A phenylalanine in a loop near the end of the target chain stands out among the prolines and leucines of this binding site. The target is bacterial dTDP-4-dehydrorhamnose 3,5-epimerase, and the binder is a 64-residue miniprotein with four strands and a helix. All structures and outcomes here come from a structure prediction model, and real binding may differ.

Target sequence: MTVSRFDVIDTPLAGLKVVQRKPIRDARGYFSRFFCAEEFRQAGLNSRIAQINHSHSKIAGTVRGMHYQLPPHAETKFVSCIRGEIFDVAVDLRRNSPTFLQWHGEILSAENQRSLLIPEGFAHGFQTLTEDCELLYLVSAAYAPTAEGGVNALDPMLKIEWPLPVTEMSEKDRSVLFLPFDYTGIEMPGMS

Starting binder: MVKILYVKIFIYKGKIYLMTFYVYAEDKDGKKKYYLQLVYKDKDGKEKTIKQEISKEYYEFLLK

Modelled complex:
């Protein structure tokens, strides 16, 4: 039995976890286990990783989101910042969830080696806090444009507290419709 | 009638940035319609506006 290289930390949102990586350091630098299928299964990642995506964002204050995919193409996301620093946000959109429409944000950075493990049925977005942020996404489903959905990152129903002014936001993300007042969420299998 | 719902204020790199949320109703084509509009300035000082029609129920919820 080897020593675990991760701490899995609950958040106020049901099923949303913070994953703290625990690097092994010496005079040369460090080794950081980025992913472990067995430990992550215990943390709620019960599907295989379908894609690993890498992104670069040039300027601080960029807002991207809020994005999700609908069942049967729903995805679990493991979101990490490998260069720079971001404010990473998940919103619970699951119908009948005890934390429905609540949001939670975490500071993720290359330095703090913290990640967000986001269950299916959440919308995800972030704001960059530094220049030249690089993110690594491990996702349990391939991109399915026919199942793509979104929530406006600035929707006052959500009240997401972005730390910086919005310096950039794509036209697509700005144009996402505000939630209907009677929005009841995404129907998730087995959720009652 | 236009109402300012709230103003979010940022202080960043020695400058003040505002994001202002407005709600209002207007008569259009004989029917009352309700809107949410937000205004902010981007990194270059260019004004950005998001304006969308909302339901009467959402309008009333936001005014509480």
């Amino acid at each position: 039995m080897t020593v675990s290289r991760f701490d899995v930390i609950d958040t106020p949102l049901a099923g949303l976890k913070v994953v703290q990586r625990k690097p092994i350091r010496d005079a040369r630098g460090y080794f950081s286990r980025f992913f472990c299928a067995e430990e992550f299964r215990q943390a709620g990642l019960n599907s295989r990783i379908a894609q690993i995506n890498h992104s670069h964002s040039k300027i601080a204050g960029t807002v991207r989101g809020m994005h999700y995919q609908l069942p049967p193409h729903a995805e679990t996301k493991f979101v990490s910042c490998i260069r720079g620093e971001i404010f990473d946000v998940a919103v619970d959109l699951r119908r009948n969830s005890p934390t429905f429409l609540q949001w939670h944000g975490e500071i993720l950075s290359a330095e703090n080696q913290r990640s967000l493990l986001i269950p299916e049925g959440f919308a995800h977005g972030f704001q960059t806090l530094t220049e030249d942020c690089e993110l690594l996404y491990l996702v349990s489903a391939a991109y399915a444009p026919t199942a793509e959905g979104g929530v406006n990152a600035l929707d006052p129903m959500l009240k997401i507290e972005w730390p910086l002014p919005v310096t950039e936001m794509s036209e697509k993300d700005r144009s996402v419709l505000f939630l209907p007042f009677d929005y009841t969420g995404i129907e998730m299998p087995g959720m009652s | 009638m236009v109402k300012i719902l709230y103003v979010k204020i940022f202080i960043y790199k020695g400058k003040i940035y505002l994001m202002t949320f407005y709600v209002y109703a207007e008569d259009k084509d004989g029917k009352k319609k309700y809107y949410l509009q937000l205004v902010y300035k981007d990194k270059d000082g260019k004004e950005k506006t998001i304006k969308q029609e909302i339901s009467k129920e959402y309008y009333e919820f936001l005014l509480k």

That phenylalanine is Phe178, which meets the binder's Leu36, Leu38 and Gln52. Residues numbered above 150 belong to the target, and the rest are the binder's unless stated. Each step is compared with the parent, the best design so far, and its replacements are dropped unless said to carry forward.

## Step 1

What happens with Y17L in strand 2 and E57D in the helix?

Result: The pair is predicted to be damaging. Leu17 rests on the target's Pro165 as tyrosine did, and position 57 still only grazes Phe181. Met19 loses Leu154, but Lys8 and Tyr12 gain contacts, so the cause is unclear.

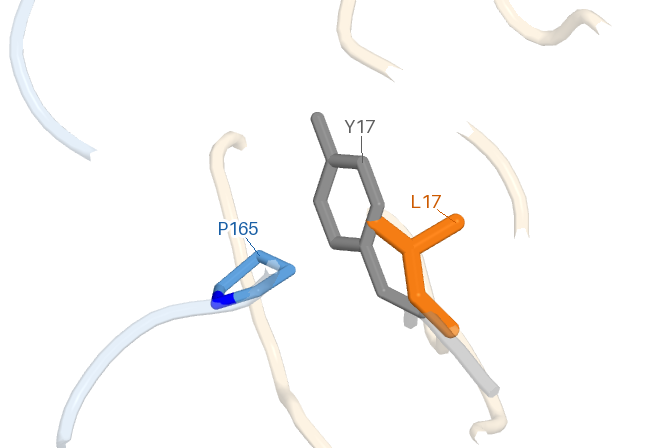
Y17L beside Pro165, with the old side chain gray, the new one orange and the target blue. In every panel, a dashed line is a polar contact in that particular model; the text follows the consensus of the predictions, so the two can differ.

## Step 2

What if Y17L comes with Y58F and L62V in the helix?

Result: This is predicted to be severely damaging, leaving no reliable pose. Tyr58 lay against Met157 and Phe181 and hydrogen-bonded to Asp155. Phenylalanine cannot make that bond, but the blame could lie with any of the replacements.

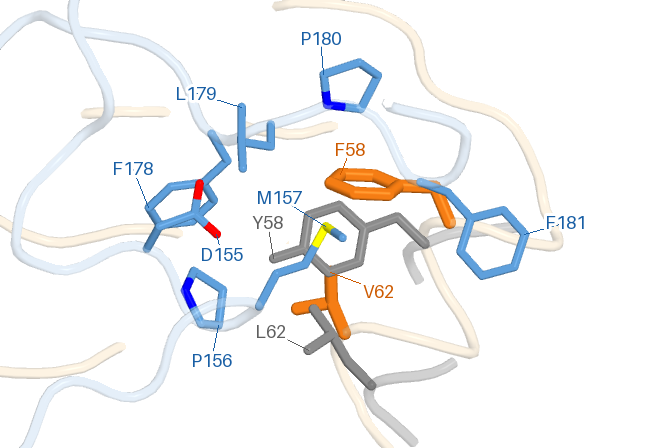
Y58F and L62V near Asp155, Met157 and Phe181.

## Step 3

How does the binder fare with F10L and Y12D in strand 1 and K43D in a loop?

Result: Severe damage is predicted, and the model cannot place the binder with confidence. Both rings covered Leu164 and Pro165, while Lys43 made a backbone hydrogen bond with Thr167 and touched Glu168. Less nonpolar cover and new negative charge may both hurt.

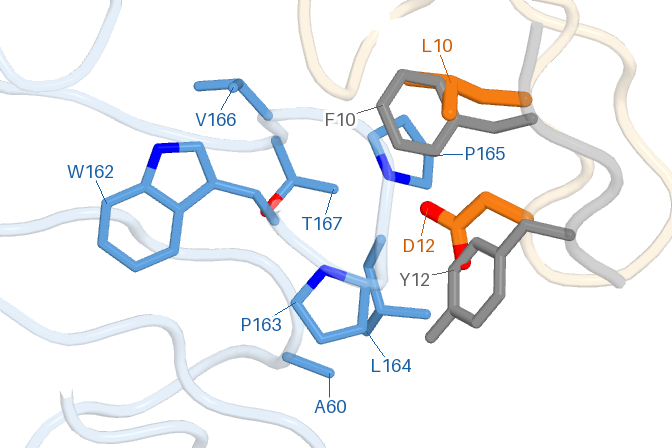
F10L and Y12D laid onto the parent's pose, near Leu164 and Pro165.

## Step 4

What follows from D42K in strand 3 and Q52Y in strand 4?

Result: These are predicted to be very damaging, with no dependable pose. Asp42 hardly met the target, whereas Gln52 hydrogen-bonded to the backbone of Val176 and Phe178. A bulky ring probably cannot reproduce the amide's bonds.

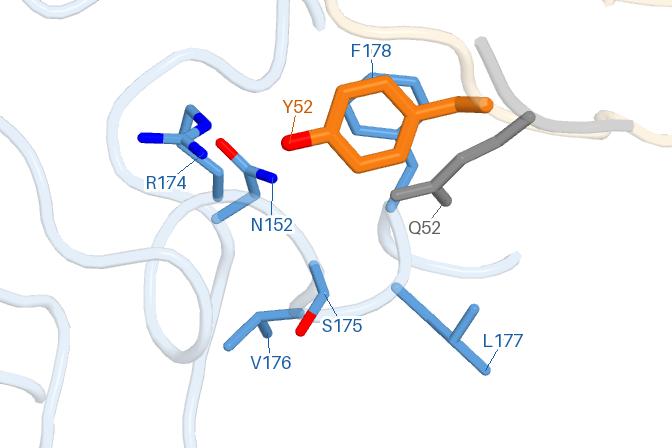
Q52Y laid onto the parent's pose, near Val176, Leu177 and Phe178.

## Step 5

What do Y17K, with Y40H and K41R in strand 3, do together?

Result: They are predicted to be damaging. Lys17 keeps Pro165, and His40 keeps Val166 while adding a hydrogen bond to Arg174. However, Met19 loses Val166 and Lys43 loses Glu168, so weaker packing may outweigh the new bond.

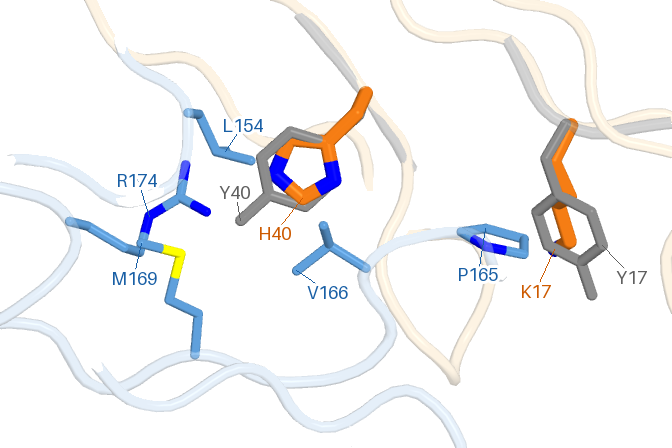
Y40H and Y17K with Pro165, Val166 and Arg174.

## Step 6

What about F10L, K43E and Q52K?

Result: The prediction is that they are severely damaging, and the pose is uncertain. The replacements shrink the ring on Pro163 to Pro165, put an acid near Glu168 and remove the amide that bonded to Val176 and Phe178. Their effects cannot be separated.

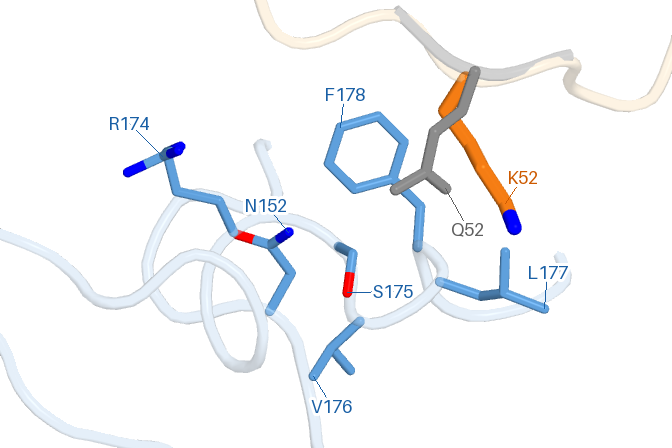
Q52K laid onto the parent's pose, near Val176 and Phe178.

## Step 7

What comes of Y6A and K8V in strand 1, with E57D and Y58D?

Result: This set is predicted to be highly damaging, and no convincing pose emerges. Valine cannot make Lys8's hydrogen bond to the Ile160 backbone. Asp58 would bring negative charge near Asp155 and offer little surface to Met157 and Phe181.

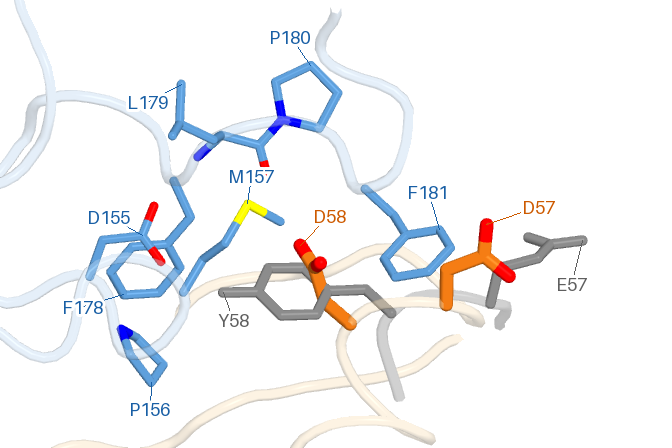
Y58D and E57D laid onto the parent's pose, near Asp155, Met157 and Phe181.

## Step 8

How do Y6F, Y12W and Y17M compare with the parent?

Result: They are predicted to be tolerated, with no real change, and the parent stays. Trp12 keeps Leu164 and Pro165 and also reaches the target's Ala60 and Thr167. Met17 holds Pro165, while position 6 loses its faint touch on Pro156. Extra contact need not bring improvement.

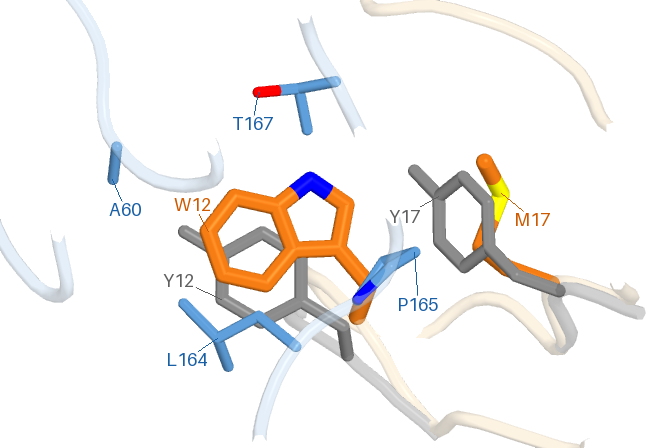
Y12W and Y17M with Ala60, Leu164, Pro165 and Thr167.

## Step 9

What is the effect of M19W in strand 2 with E57I?

Result: The two are predicted to be severely damaging. Trp19 adds Trp162 to methionine's partners, Leu154 and Val166, and Ile57 has no steady contact. Elsewhere, the hydrogen bonds from Gln52 to Val176 and from Tyr58 to Asp155 disappear, suggesting that the large ring shifts the binder.

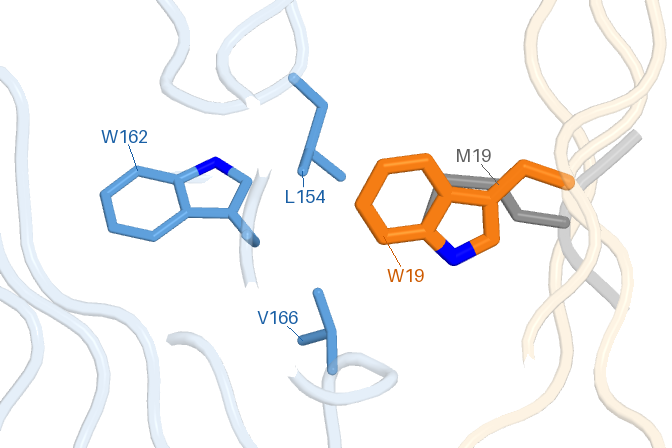
M19W with Leu154, Trp162 and Val166.

## Step 10

What happens with F10W and, in strand 4, K48I?

Result: The pair is predicted to be advantageous, and both carry forward. Trp10 still covers Leu164 and Pro165, gives up packing on Pro163, and hydrogen-bonds to the backbone of Trp162 and Leu164. Its ring NH is a donor that phenylalanine lacks. Ile48 removes a positive charge beside Arg174, so either replacement could be helping.

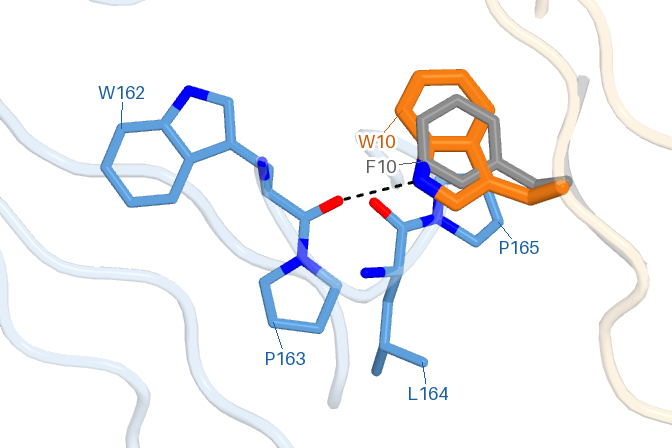
F10W beside the stretch from Trp162 to Pro165.

## Step 11

How does this parent respond to K8Y, I48T and Y58R?

Result: The trio is predicted to be very damaging. Tyr8 loses the Ile160 hydrogen bond, and Thr48 stays marginal to Arg174. Arg58 keeps Phe181 and bonds to the Leu179 backbone, but gives up Asp155 and Met157, apparently a poor trade.

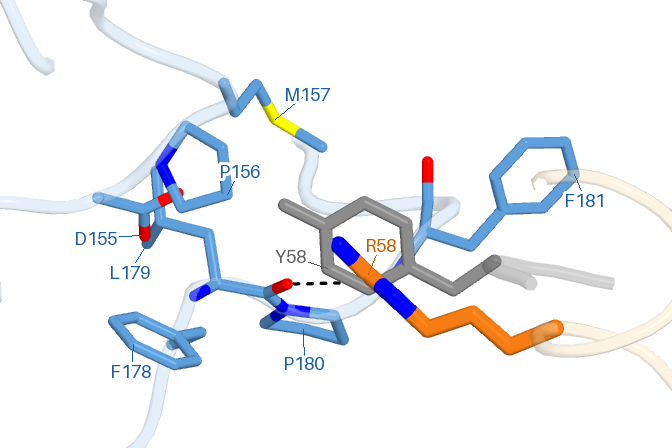
Y58R with Asp155, Met157, Leu179 and Phe181.

## Step 12

What if Q52K is paired with E57D?

Result: This is predicted to be damaging. Lys52 bonds to the Ser175 backbone instead of Val176 and Phe178, and leaves Leu177. Unlike glutamine, a lysine side chain cannot both donate and accept hydrogen bonds. The shorter Asp57 also draws back from Phe181, which may contribute.

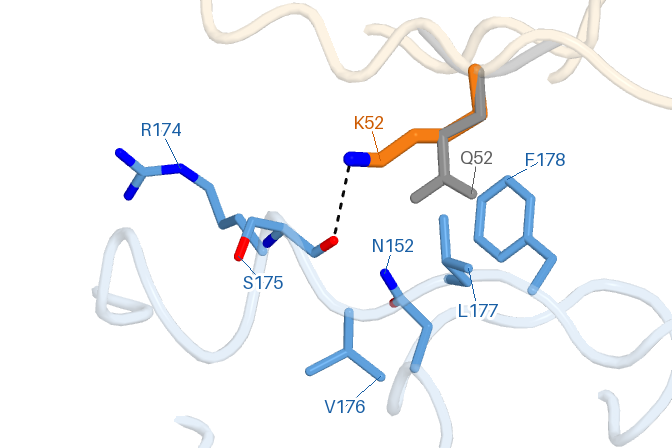
Q52K with Ser175, Val176, Leu177 and Phe178.

## Step 13

What do F21Q in strand 2 and F61Y in the helix bring?

Result: Both together are predicted to be tolerated, and the parent is unchanged. Gln21 still meets Pro156, and Tyr61 still meets Phe181. Contacts from Tyr6 to Pro156, Lys8 to Ile160 and Met19 to Val166 lapse without evident net cost.

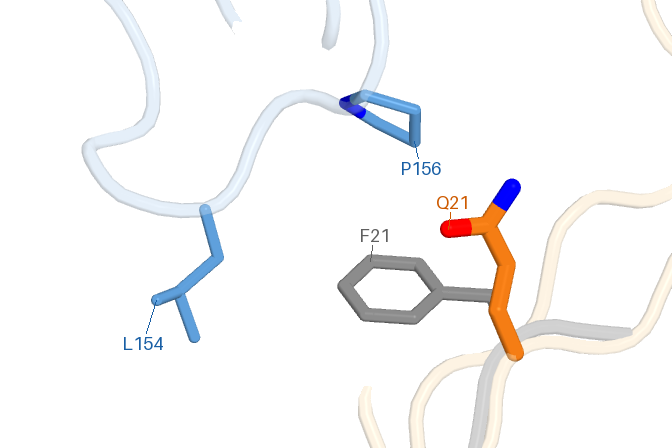
F21Q beside Leu154 and Pro156.

## Step 14

What about Y12V, with K31E and L38I in strand 3?

Result: These are predicted to be advantageous and pass into the new parent. Val12 keeps Pro165 but not Leu164, Ile38 retains Leu154 and Phe178, and position 31 remains clear of the target. Tyr58 gains a hydrogen bond to the Met157 backbone. The contacts do not clearly explain the gain, though position 12 evidently needs no ring.

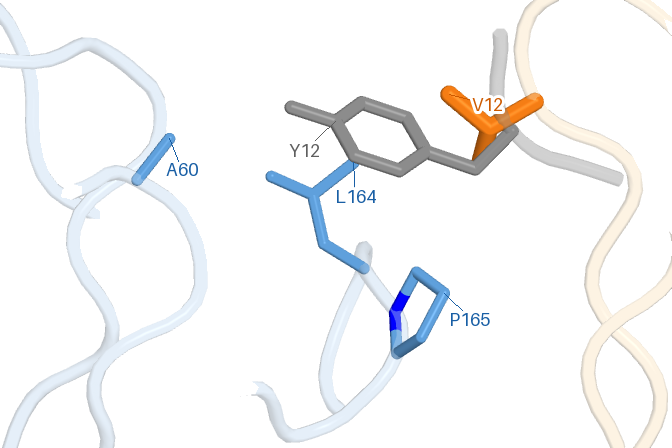
Y12V near the target's Ala60, Leu164 and Pro165.

## Step 15

How do F21Y, D27E, T49I and Y58M fare?

Result: The set is predicted to be advantageous, and all are kept. Phe21 only brushed Leu154, whereas Tyr21 bonds to its backbone and lies against both Leu154 and Pro156. Met58 gives up tyrosine's hydrogen bonds but adds Pro180 to Met157 and Phe181, so the Asp155 bond is dispensable here. Positions 27 and 49 make no steady contact. Ile50 gains Phe178 and Phe61 gains Met157, suggesting a closer nonpolar fit.

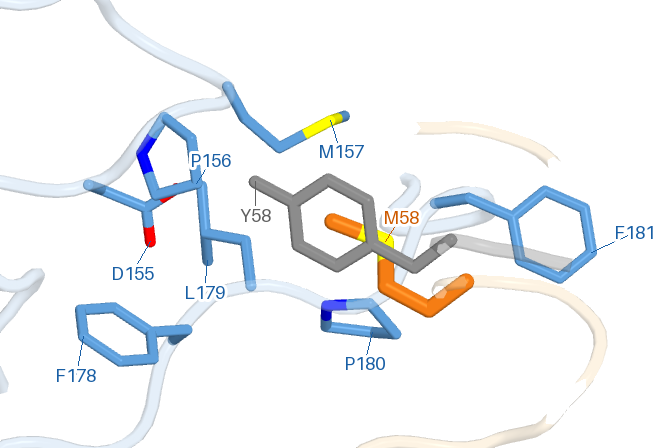
Y58M with Asp155, Met157, Pro180 and Phe181.

## Step 16

What follows from I48Y, I50Y and Q52L, all in strand 4?

Result: They are predicted to be severely damaging. Tyr48 takes up contact with Arg174 as Tyr50 loses it. Leu52 keeps Phe178 but loses Leu177 and both of glutamine's backbone bonds, which is a likely cost. Contacts also shift around Lys8 and Trp10.

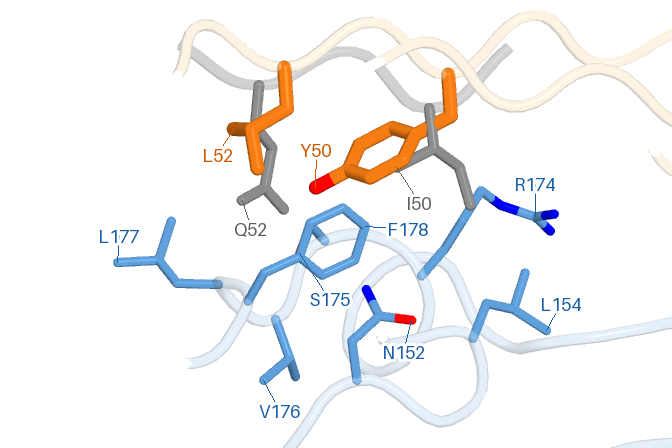
Q52L and I50Y with Arg174, Val176, Leu177 and Phe178.

## Step 17

What is the outcome of L36A, Q52R, M58K and F61M?

Result: The combination is predicted to be damaging. Ala36 no longer reaches Pro156, and Arg52 swaps its bonds to Val176 and Phe178 for one to Ser175. Lys58 loses Pro180 but gains a salt bridge to Asp155 and a bond to Leu179, while Met61 keeps its partners. The polar gains seem not to cover the losses.

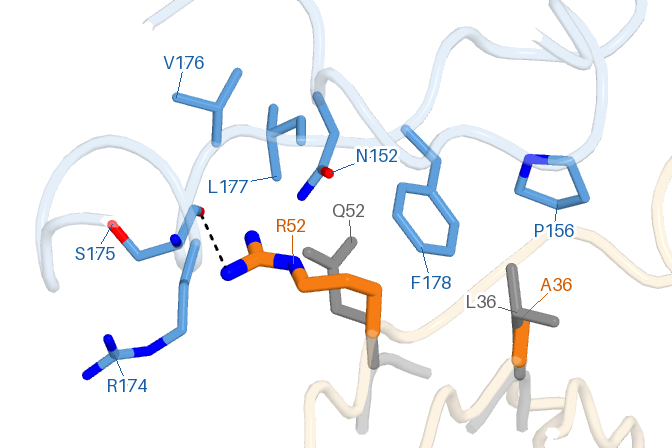
Q52R and L36A with Pro156, Ser175, Val176 and Phe178.

## Step 18

What happens with Y40S, I48T and L62E?

Result: These are predicted to be damaging. Ser40 falls short of Val166, Thr48 leaves Arg174, and Glu62 loses leucine's contact with Pro156. Lys43 also lets go of the target's Ile59 and Thr167, perhaps because Tyr40 helped to seat that loop.

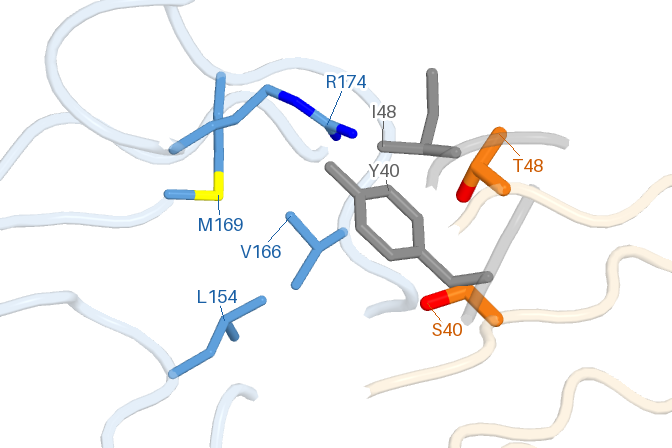
Y40S and I48T near Val166 and Arg174.

## What the predictions favor

The best design comes from step 15 and includes the replacements of steps 10 and 14. It is predicted to be far better than the start, with a confidently modelled interface.

Final binder: MVKILYVKIWIVKGKIYLMTYYVYAEEKDGEKKYYLQIVYKDKDGKEIIIKQEISKEMYEFLLK

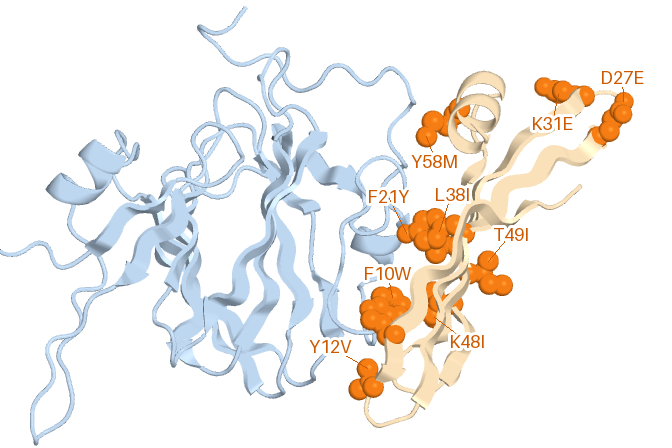
The final complex, with the target pale blue, the binder pale orange and the side chains that differ from the start as orange spheres.

The predictions favor nonpolar cover over the target's loops, with hydrogen bonds to their backbone. Replacements always came in groups, so each positional preference is an inference.

Tryptophan at binder position 10 and tyrosine at 21 each combine a ring with a donor, serving the Trp162 to Pro165 stretch and Leu154 respectively. Glutamine at 52 bonds to Val176 and Phe178, and every variant replacing it fares worse. Lys8 and Lys43 add bonds to Ile160 and Thr167.

For packing, the model favors Leu36, Ile38 and Ile50 around Phe178, Met19 and Tyr40 on Val166, and Met58 and Phe61 against Met157 and Phe181. Val12 and Tyr17 suffice on Pro165, and isoleucine at 48 avoids repelling Arg174.

The predictions argue against tryptophan at 19, very small side chains at 36 or 40, acids at 12 or 43, and any charge at 58, even one that forms a salt bridge.